# Editing a nanobody against a tetrapyrrole methylase domain

The target is a bacterial tetrapyrrole methylase domain-containing protein: MASGFNGQSFAFNGYLPVKNDERAKKLRQLESRAWNEDQTQLFIEAPYRNAKMLETIIRVCKKNTMLCIACGITCQDEFIQTQTVEAWKNFDAERIQKIPAIFLLFKQQ

The starting nanobody, numbered sequentially along its chain, is: QLQLVESGGGLVQAGGSMRLSCAASRNINTYQMGWHRQAPGKQRELVAKILLQFTEYADSVKGRFTISRDNTKNTVYLQMNSLKVEDTAVYYCAAFNFLRLKSYWGQGTQVTVSS

A model of the two together, with the target as the first chain:
Amino acid sequence: MASGFNGQSFAFNGYLPVKNDERAKKLRQLESRAWNEDQTQLFIEAPYRNAKMLETIIRVCKKNTMLCIACGITCQDEFIQTQTVEAWKNFDAERIQKIPAIFLLFKQQ
Amino acid sequence: QLQLVESGGGLVQAGGSMRLSCAASRNINTYQMGWHRQAPGKQRELVAKILLQFTEYADSVKGRFTISRDNTKNTVYLQMNSLKVEDTAVYYCAAFNFLRLKSYWGQGTQVTVSS
């Protein structure tokens, strides 16, 4: 993959910090970029860590920030859903816990 | 392993249009798909990329080129309008899997824009 992309539309952040305080701080930084720079922030998470990541996002991000979670590798098992952080509070994270996932954080459109 | 096959290239006059296709051997819904190009004597450069609903374009092609995909056919397209001689290049389809941190490339298709 060519690394010459400017990241103004979306940026890939890999895995976020494992430690709770560092992860929360990083999420707030990514959210700030998403709003101030109008740039979608992508990050990934491993199986069995998705529920904790979603919990952290719900706790530290603004209600109206948009979050897309995408996971699965076949059309029969694919999960892709976009909604506000607030709406994710009603989501059963067990539905995505056993598979790796892409998280996309961006400003309300 | 994901395989990518480009098609649709050829000769076109400046000002004309052409559509490139990239057929993937399996589901690409969660991949970042992109088109790159390499002109003779130059480095390969990004043209356009798409991930889910998000697209991004090189400044040199904004307003003229459109990337799109058809998830039911596992195919990504590049619609090229208002072609210029400087668009002449071999165009490569690329895919990136964020979950495995792995890239896949097609073999390329030649686009030649004549004045």

All structures and binding effects described here are computed, and none has been measured.

1. The first candidate, L51Y/L99M, replaces one leucine in the binder's CDR2 loop and another in CDR3. Neither has identifiable partners, because the starting design, our first parent, cannot be placed reliably on the target. The modelled interaction gets weaker. The placement is still uncertain, so contacts cannot explain why, and both edits are dropped.

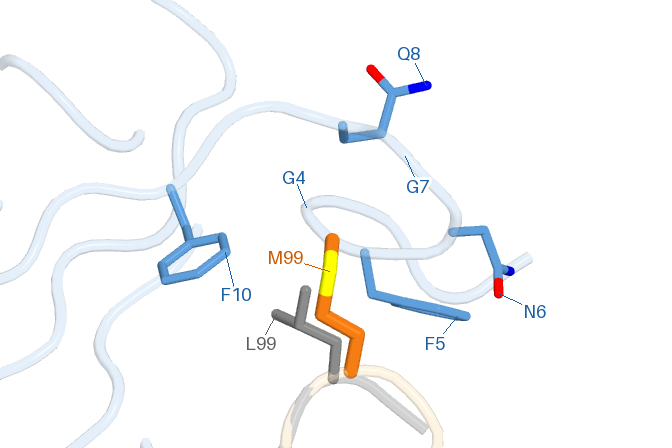
L99M near target F5, N6, Q8 and F10, with the old binder laid onto the new pose, the old side chain gray, the new one orange and target residues blue. These views use one predicted model apiece and draw its polar contacts as dashes; the text counts only contacts that most of the models share.

2. F96→W enlarges an aromatic residue in CDR3, again one with no dependable contacts. The edit is predicted to be deleterious and is not kept. Tryptophan may be too bulky here, though without a settled pose that is only a guess.

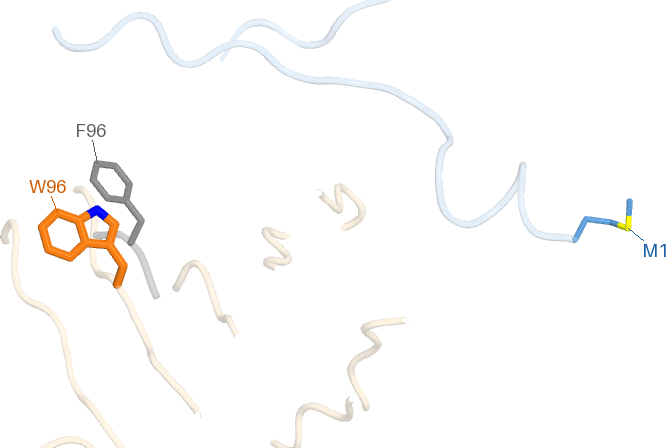
F96→W, shown with target M1.

3. L51→R puts a long, positively charged side chain in place of the CDR2 leucine, whose partners remain unknown. This weakens the modelled interaction. No trustworthy pose emerges to suggest a reason, and the starting design remains the parent.

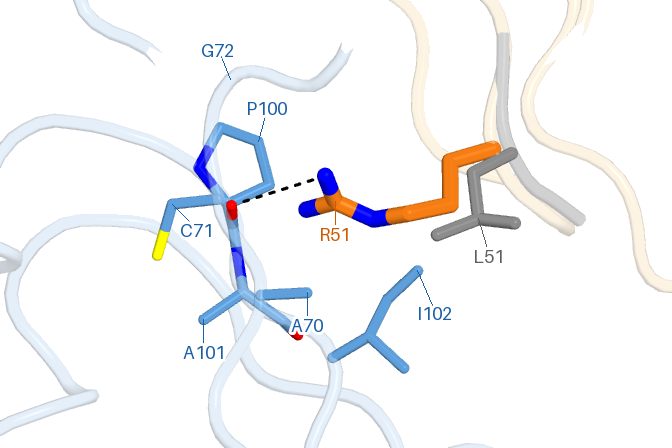
L51→R near target A70, C71, P100 and I102, with the old binder laid onto the new pose.

4. F54L/L99F removes an aromatic ring from CDR2 and adds one to CDR3, at positions with no assignable contacts. The pair is predicted to be beneficial and becomes the parent. The binder now has a defined pose: its L54 rests against target F5 and F10, and its F99 against target I44, P100, A101 and I102. Both patches are hydrophobic, so covering them plausibly helps, although this candidate cannot divide the credit between the edits.

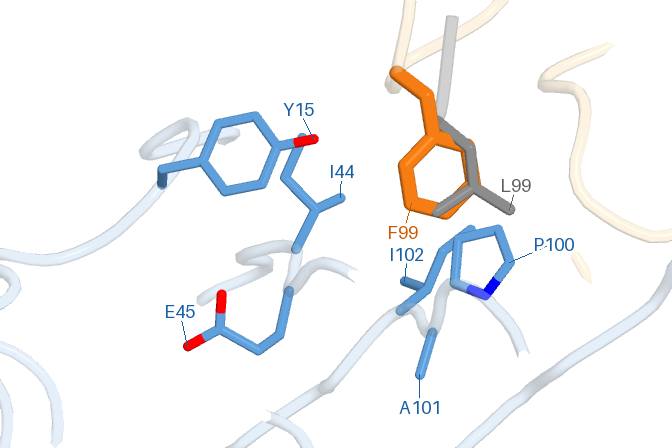
L99→F among target Y15, I44, P100, A101 and I102.

5. N29→H changes a CDR1 asparagine that touches and hydrogen-bonds to target E78. The predicted effect is neutral, and the parent stays. Histidine preserves the bond and also reaches target I80, but that extra contact apparently adds little.

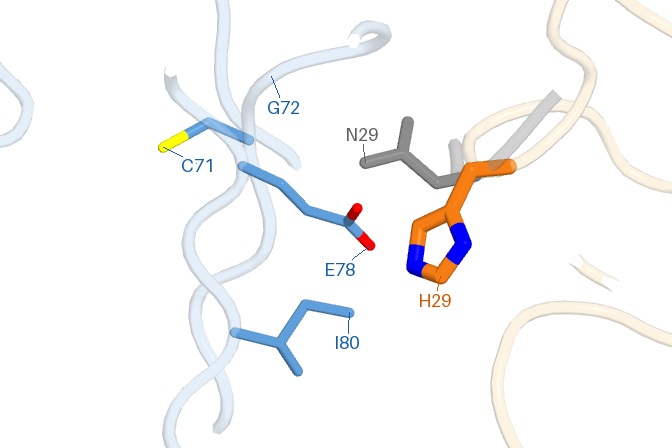
N29→H beside target C71, G72, E78 and I80.

6. F99→I substitutes a branched aliphatic side chain for the ring lying on target I44, P100, A101 and I102. The modelled interaction gets weaker, so F99 stays. With isoleucine the binder no longer settles into a reliable pose. Hydrophobicity alone seems insufficient here, and the patch probably suits the reach and flat face of phenylalanine.

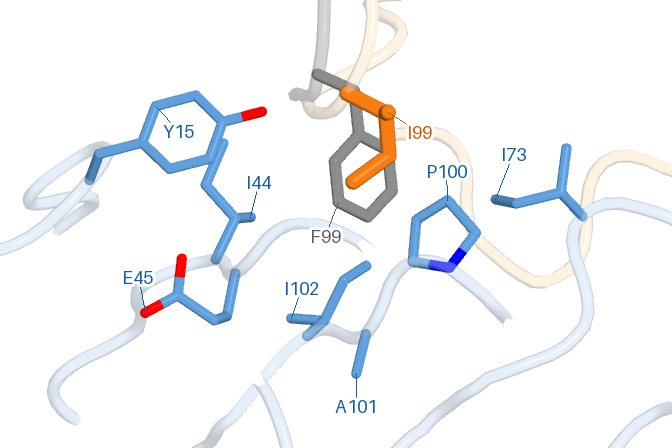
F99→I with target I44, I73, P100, A101 and I102.

7. L54K/F99M brings a positive charge to the position touching target F5 and F10, and a flexible chain to the one touching target I44 and P100 through I102. The combination is predicted to be strongly deleterious and is discarded. The pose becomes uncertain. Burying lysine among hydrophobic residues and giving up the ring could each be costly, but their effects are not separated.

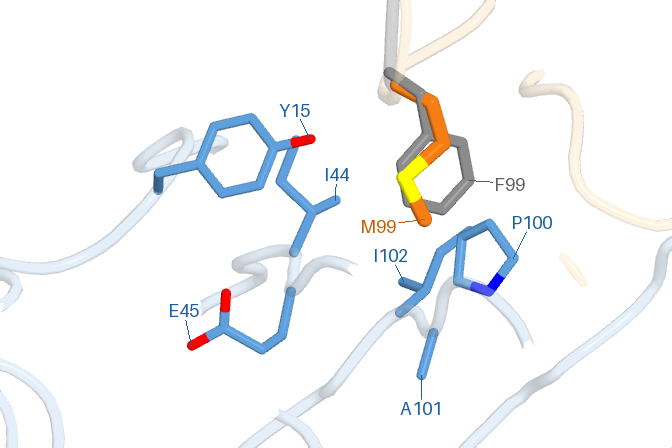
F99→M with target Y15, I44, P100, A101 and I102.

8. E56→V removes a CDR2 glutamate that lies against target S9 and hydrogen-bonds to its backbone. The modelled interaction is about unchanged, and the parent keeps E56. Valine only grazes target Q8, S9 and F10. The lost bond may be worth little, as is common when water can satisfy the same polar groups.

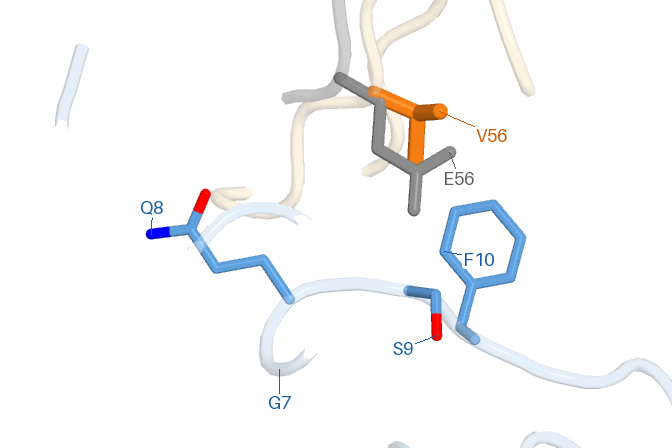
E56→V alongside target G7, Q8, S9 and F10.

9. L51→F enlarges the CDR2 leucine that sits against target F10 and L42. The modelled interaction gets much stronger, making this the new parent. Phenylalanine keeps both partners and adds target I73 and I102. The pose shifts too: binder N27 and N29 meet target T74 and binder T30 meets target I73, while binder N29 loses its bond to target E78 and binder L52 leaves target A70. The ring likely fills a hydrophobic hollow more completely. The similar tyrosine in candidate 1 came with another edit and a different parent, so it is no direct comparison.

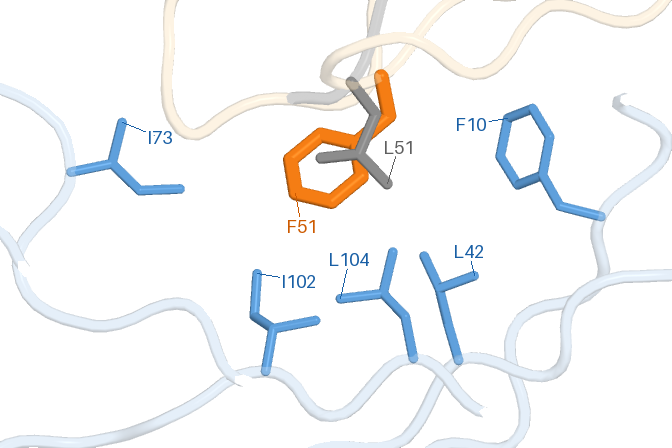
L51→F among target F10, L42, I73, I102 and L104.

10. L54→V shortens a CDR2 side chain that, in this parent, contacts target Q8, F10 and T40. The edit is predicted to be deleterious and is dropped. Valine ends up against target F12 and I44 in a shifted pose, with binder N27 and N29 losing target T74 and binder F51 losing target I73. Leucine's length and shape may help hold the other contacts in register.

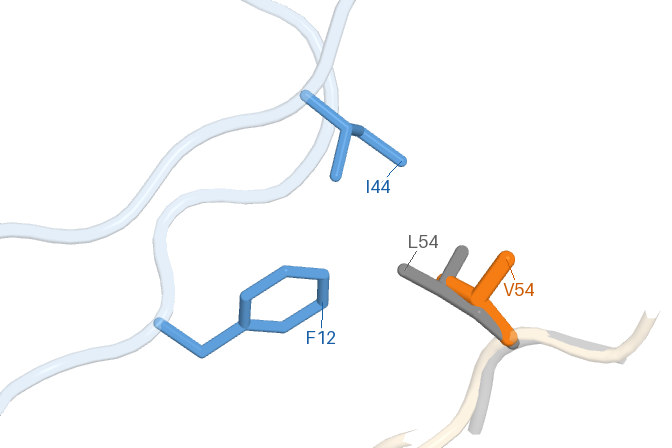
L54→V near target F12 and I44, with the old binder laid onto the new pose.

11. Q32Y/T55V alters a CDR1 glutamine resting on target F10 and a CDR2 threonine that brushes target N6, Q8, S9 and F10. The result is a weaker modelled interaction, and neither edit is kept. The binder docks differently, with its Y32 on target I73 and I102 and its V55 lacking any consistent partner. One possibility is that tyrosine competes for the surface that binder F51 occupies in the parent.

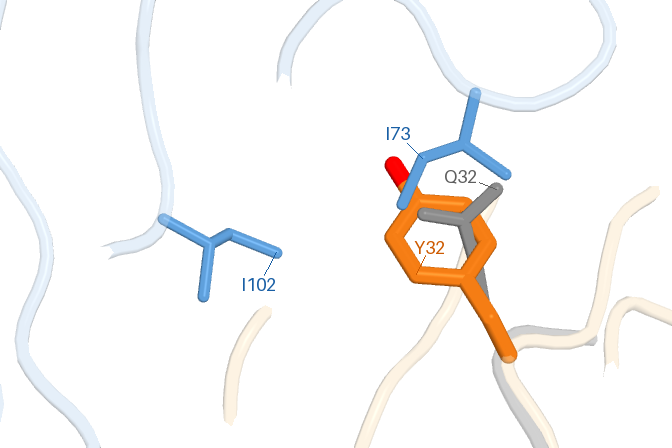
Q32→Y near target I73 and I102, with the old binder laid onto the new pose.

12. F99→E places an acidic side chain where the CDR3 ring covers target I44, P100, A101 and I102. The modelled interaction gets much weaker, and the parent stands. No reliable pose remains. A carboxylate would have to shed water to sit on this nonpolar patch, which may explain why it fares worse than isoleucine did.

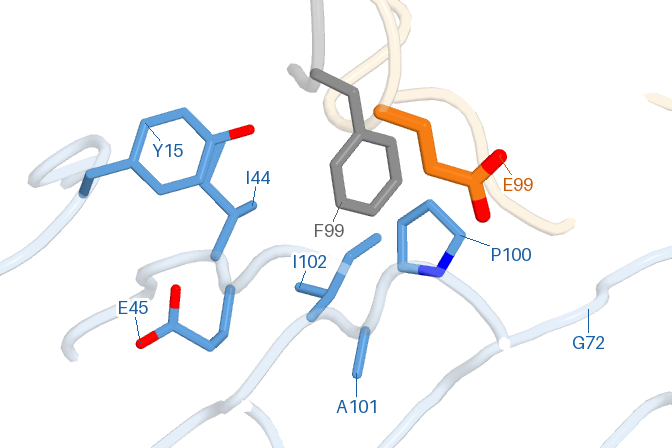
F99→E with target I44, E45, P100, A101 and I102.

13. L101→Q exchanges a CDR3 leucine touching target F12 for a polar amide. This is predicted to be beneficial and is carried forward. Glutamine touches the same target residue, so the contacts do not explain the gain. The position may be partly exposed to water, which would suit an amide.

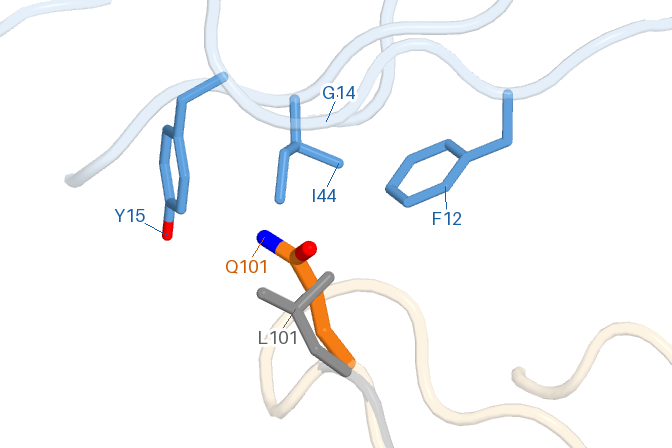
L101→Q beside target F12, G14, Y15 and I44.

14. T30G/F96L trims two side chains, a CDR1 threonine against target I73 and a CDR3 phenylalanine against target F12. The modelled interaction gets stronger, and both edits join the parent. Binder G30 now only skims target I73, while binder L96 still meets target F12. A better fit for a smaller residue at 96 would agree with the earlier tryptophan result, but glycine's backbone freedom could equally be responsible.

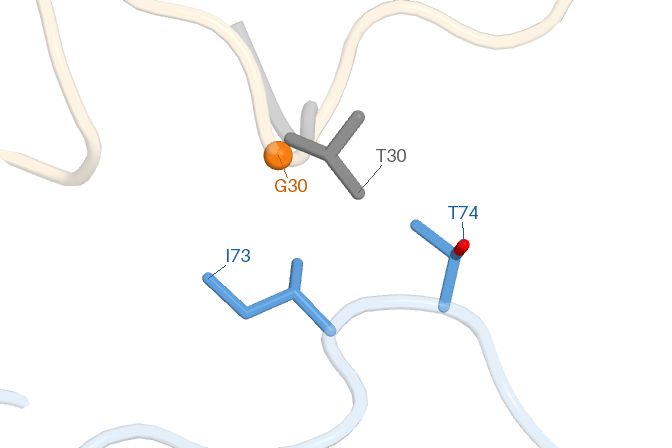
T30→G next to target I73 and T74.

15. N29→M makes the CDR1 residue lying against target T74 longer and less polar. The edit is predicted to be neutral and is not adopted. Methionine keeps that contact. Elsewhere, binder T55 gains a backbone-to-backbone hydrogen bond with target Q8, while binder K49 and E56 lose their bonds to the backbone of target F10. These changes may roughly offset each other.

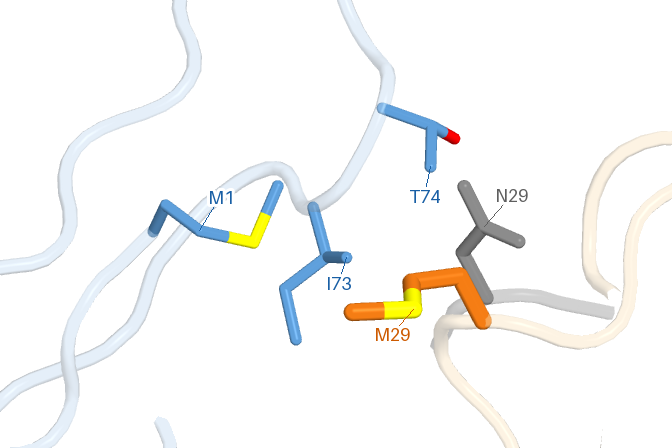
N29→M with target M1, I73 and T74.

16. L54→H introduces a polar ring where the CDR2 leucine now nestles against target F5, F10 and T40. The predicted effect is strongly deleterious, so leucine stays. Histidine contacts target G7, F10, T40 and L104 and even hydrogen-bonds to that threonine. Binder F51 also gains target L104, and binder T55 forms a backbone bond with target S9. However, neither binder H54 nor L52 holds on to target F5. The new bonds probably cannot repay uncovering that residue and burying a polar group.

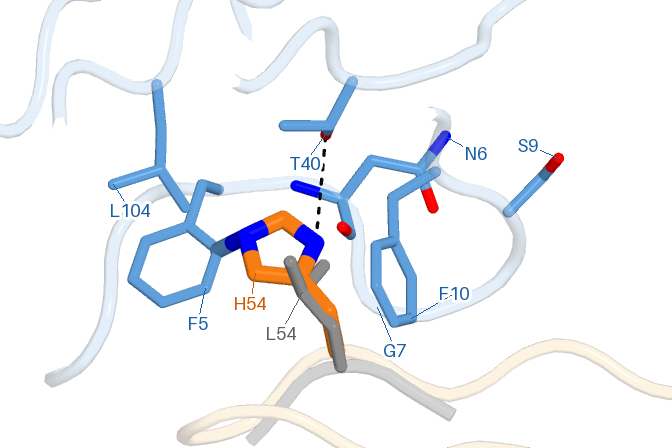
L54→H among target F5, G7, F10, T40 and L104.

17. N29Y/L52E puts an aromatic ring at the CDR1 contact with target T74 and a negative charge at the CDR2 contact with target F5. The modelled interaction gets far weaker, and the pair is dropped. Binder Y29 touches target I73 and T74 and hydrogen-bonds to target E78, while binder E52 and F51 meet target M1. Binder T55 gains a backbone bond, but binder N27 loses target T74, F51 loses target I73, and K49 loses its bond to target F10. Since position 29 tolerated two other substitutions, the charge at 52 is the likelier cause, though it is not tested alone.

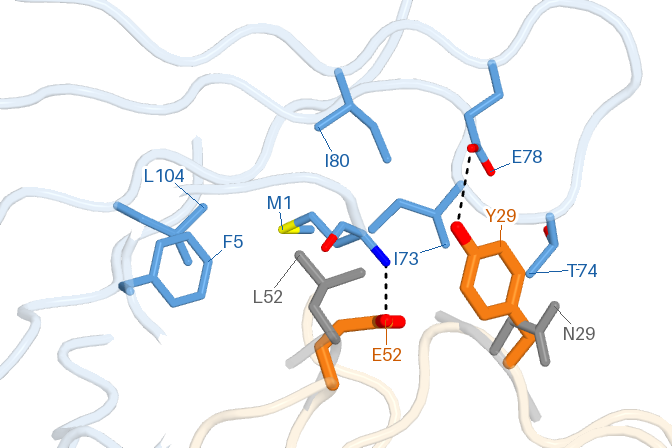
N29Y/L52E with target M1, F5, I73, T74 and E78.

18. T55N/F99W changes the CDR2 threonine that lightly touches target G7 through F10, and enlarges the CDR3 ring on target I44, P100, A101 and I102. Together the edits are predicted to be deleterious, and the parent is retained. Tryptophan keeps those partners and adds a hydrogen bond to the backbone of target A101. Binder N55 contacts target G7 and pairs backbones with target Q8. Meanwhile, binder K49 and E56 lose their bonds to target F10. A similar exchange of bonds was neutral in candidate 15, so the contacts do not clearly explain the loss.

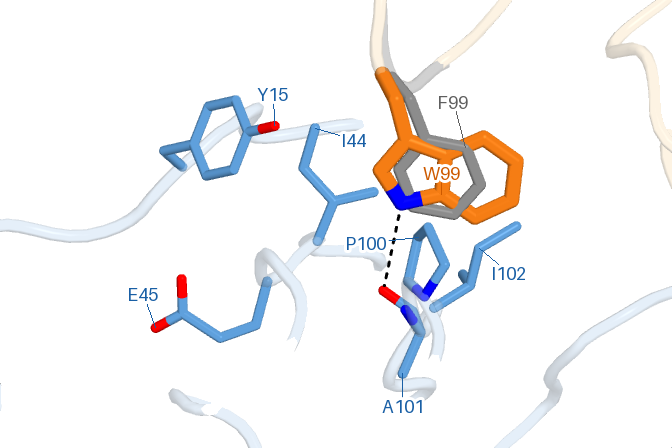
F99→W among target Y15, I44, P100, A101 and I102.

The best design overall is candidate 14, which carries T30G/L51F/F54L/F96L/L99F/L101Q. Its modelled interaction is much stronger than that of the starting design, and its interface is predicted with confidence.

Its sequence is: QLQLVESGGGLVQAGGSMRLSCAASRNINGYQMGWHRQAPGKQRELVAKIFLQLTEYADSVKGRFTISRDNTKNTVYLQMNSLKVEDTAVYYCAALNFFRQKSYWGQGTQVTVSS

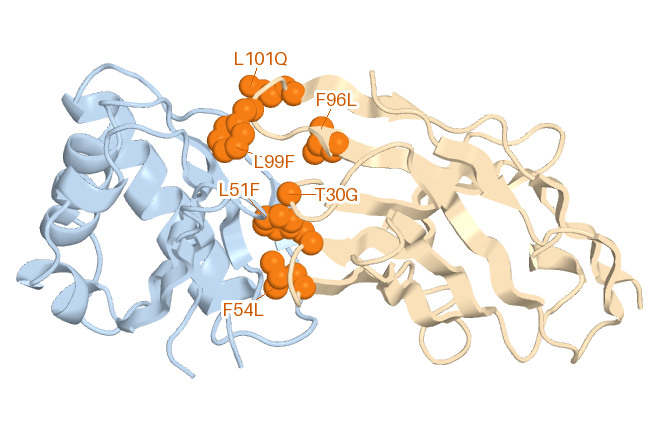
The whole final complex, with the target pale blue, the binder pale orange and the side chains that differ from the start as orange spheres.

The predictions favor a binder that covers this target's hydrophobic strands and neighboring loops with well-fitted nonpolar side chains from CDR2 and CDR3. They favor phenylalanine at binder position 51, spanning target F10, L42, I73 and I102, and another at 99, over target I44 and P100 through I102. At 54 they favor leucine, against target F5, F10 and T40. Binder L52 extends this surface onto target F5, and binder F98, which is never edited, onto target F12, L42 and I102.

Around that core, the predictions allow smaller or more polar residues. Glutamine is preferred to leucine at binder position 101, beside target F12, and glycine at 30 with leucine at 96 is favored as a pair. Binder K49, Q53 and E56 hydrogen-bond to the target stretch from G7 to F10, although valine serves about as well at 56. Position 29 accepts asparagine, histidine or methionine.

The edits to avoid, by these predictions, are those that disturb the core: an aliphatic or acidic residue at binder position 99, a shorter or polar one at 54, and probably a charge at 51 or 52. Extra hydrogen bonds are a poor guide here, since several candidates gain them and still have a weaker modelled interaction.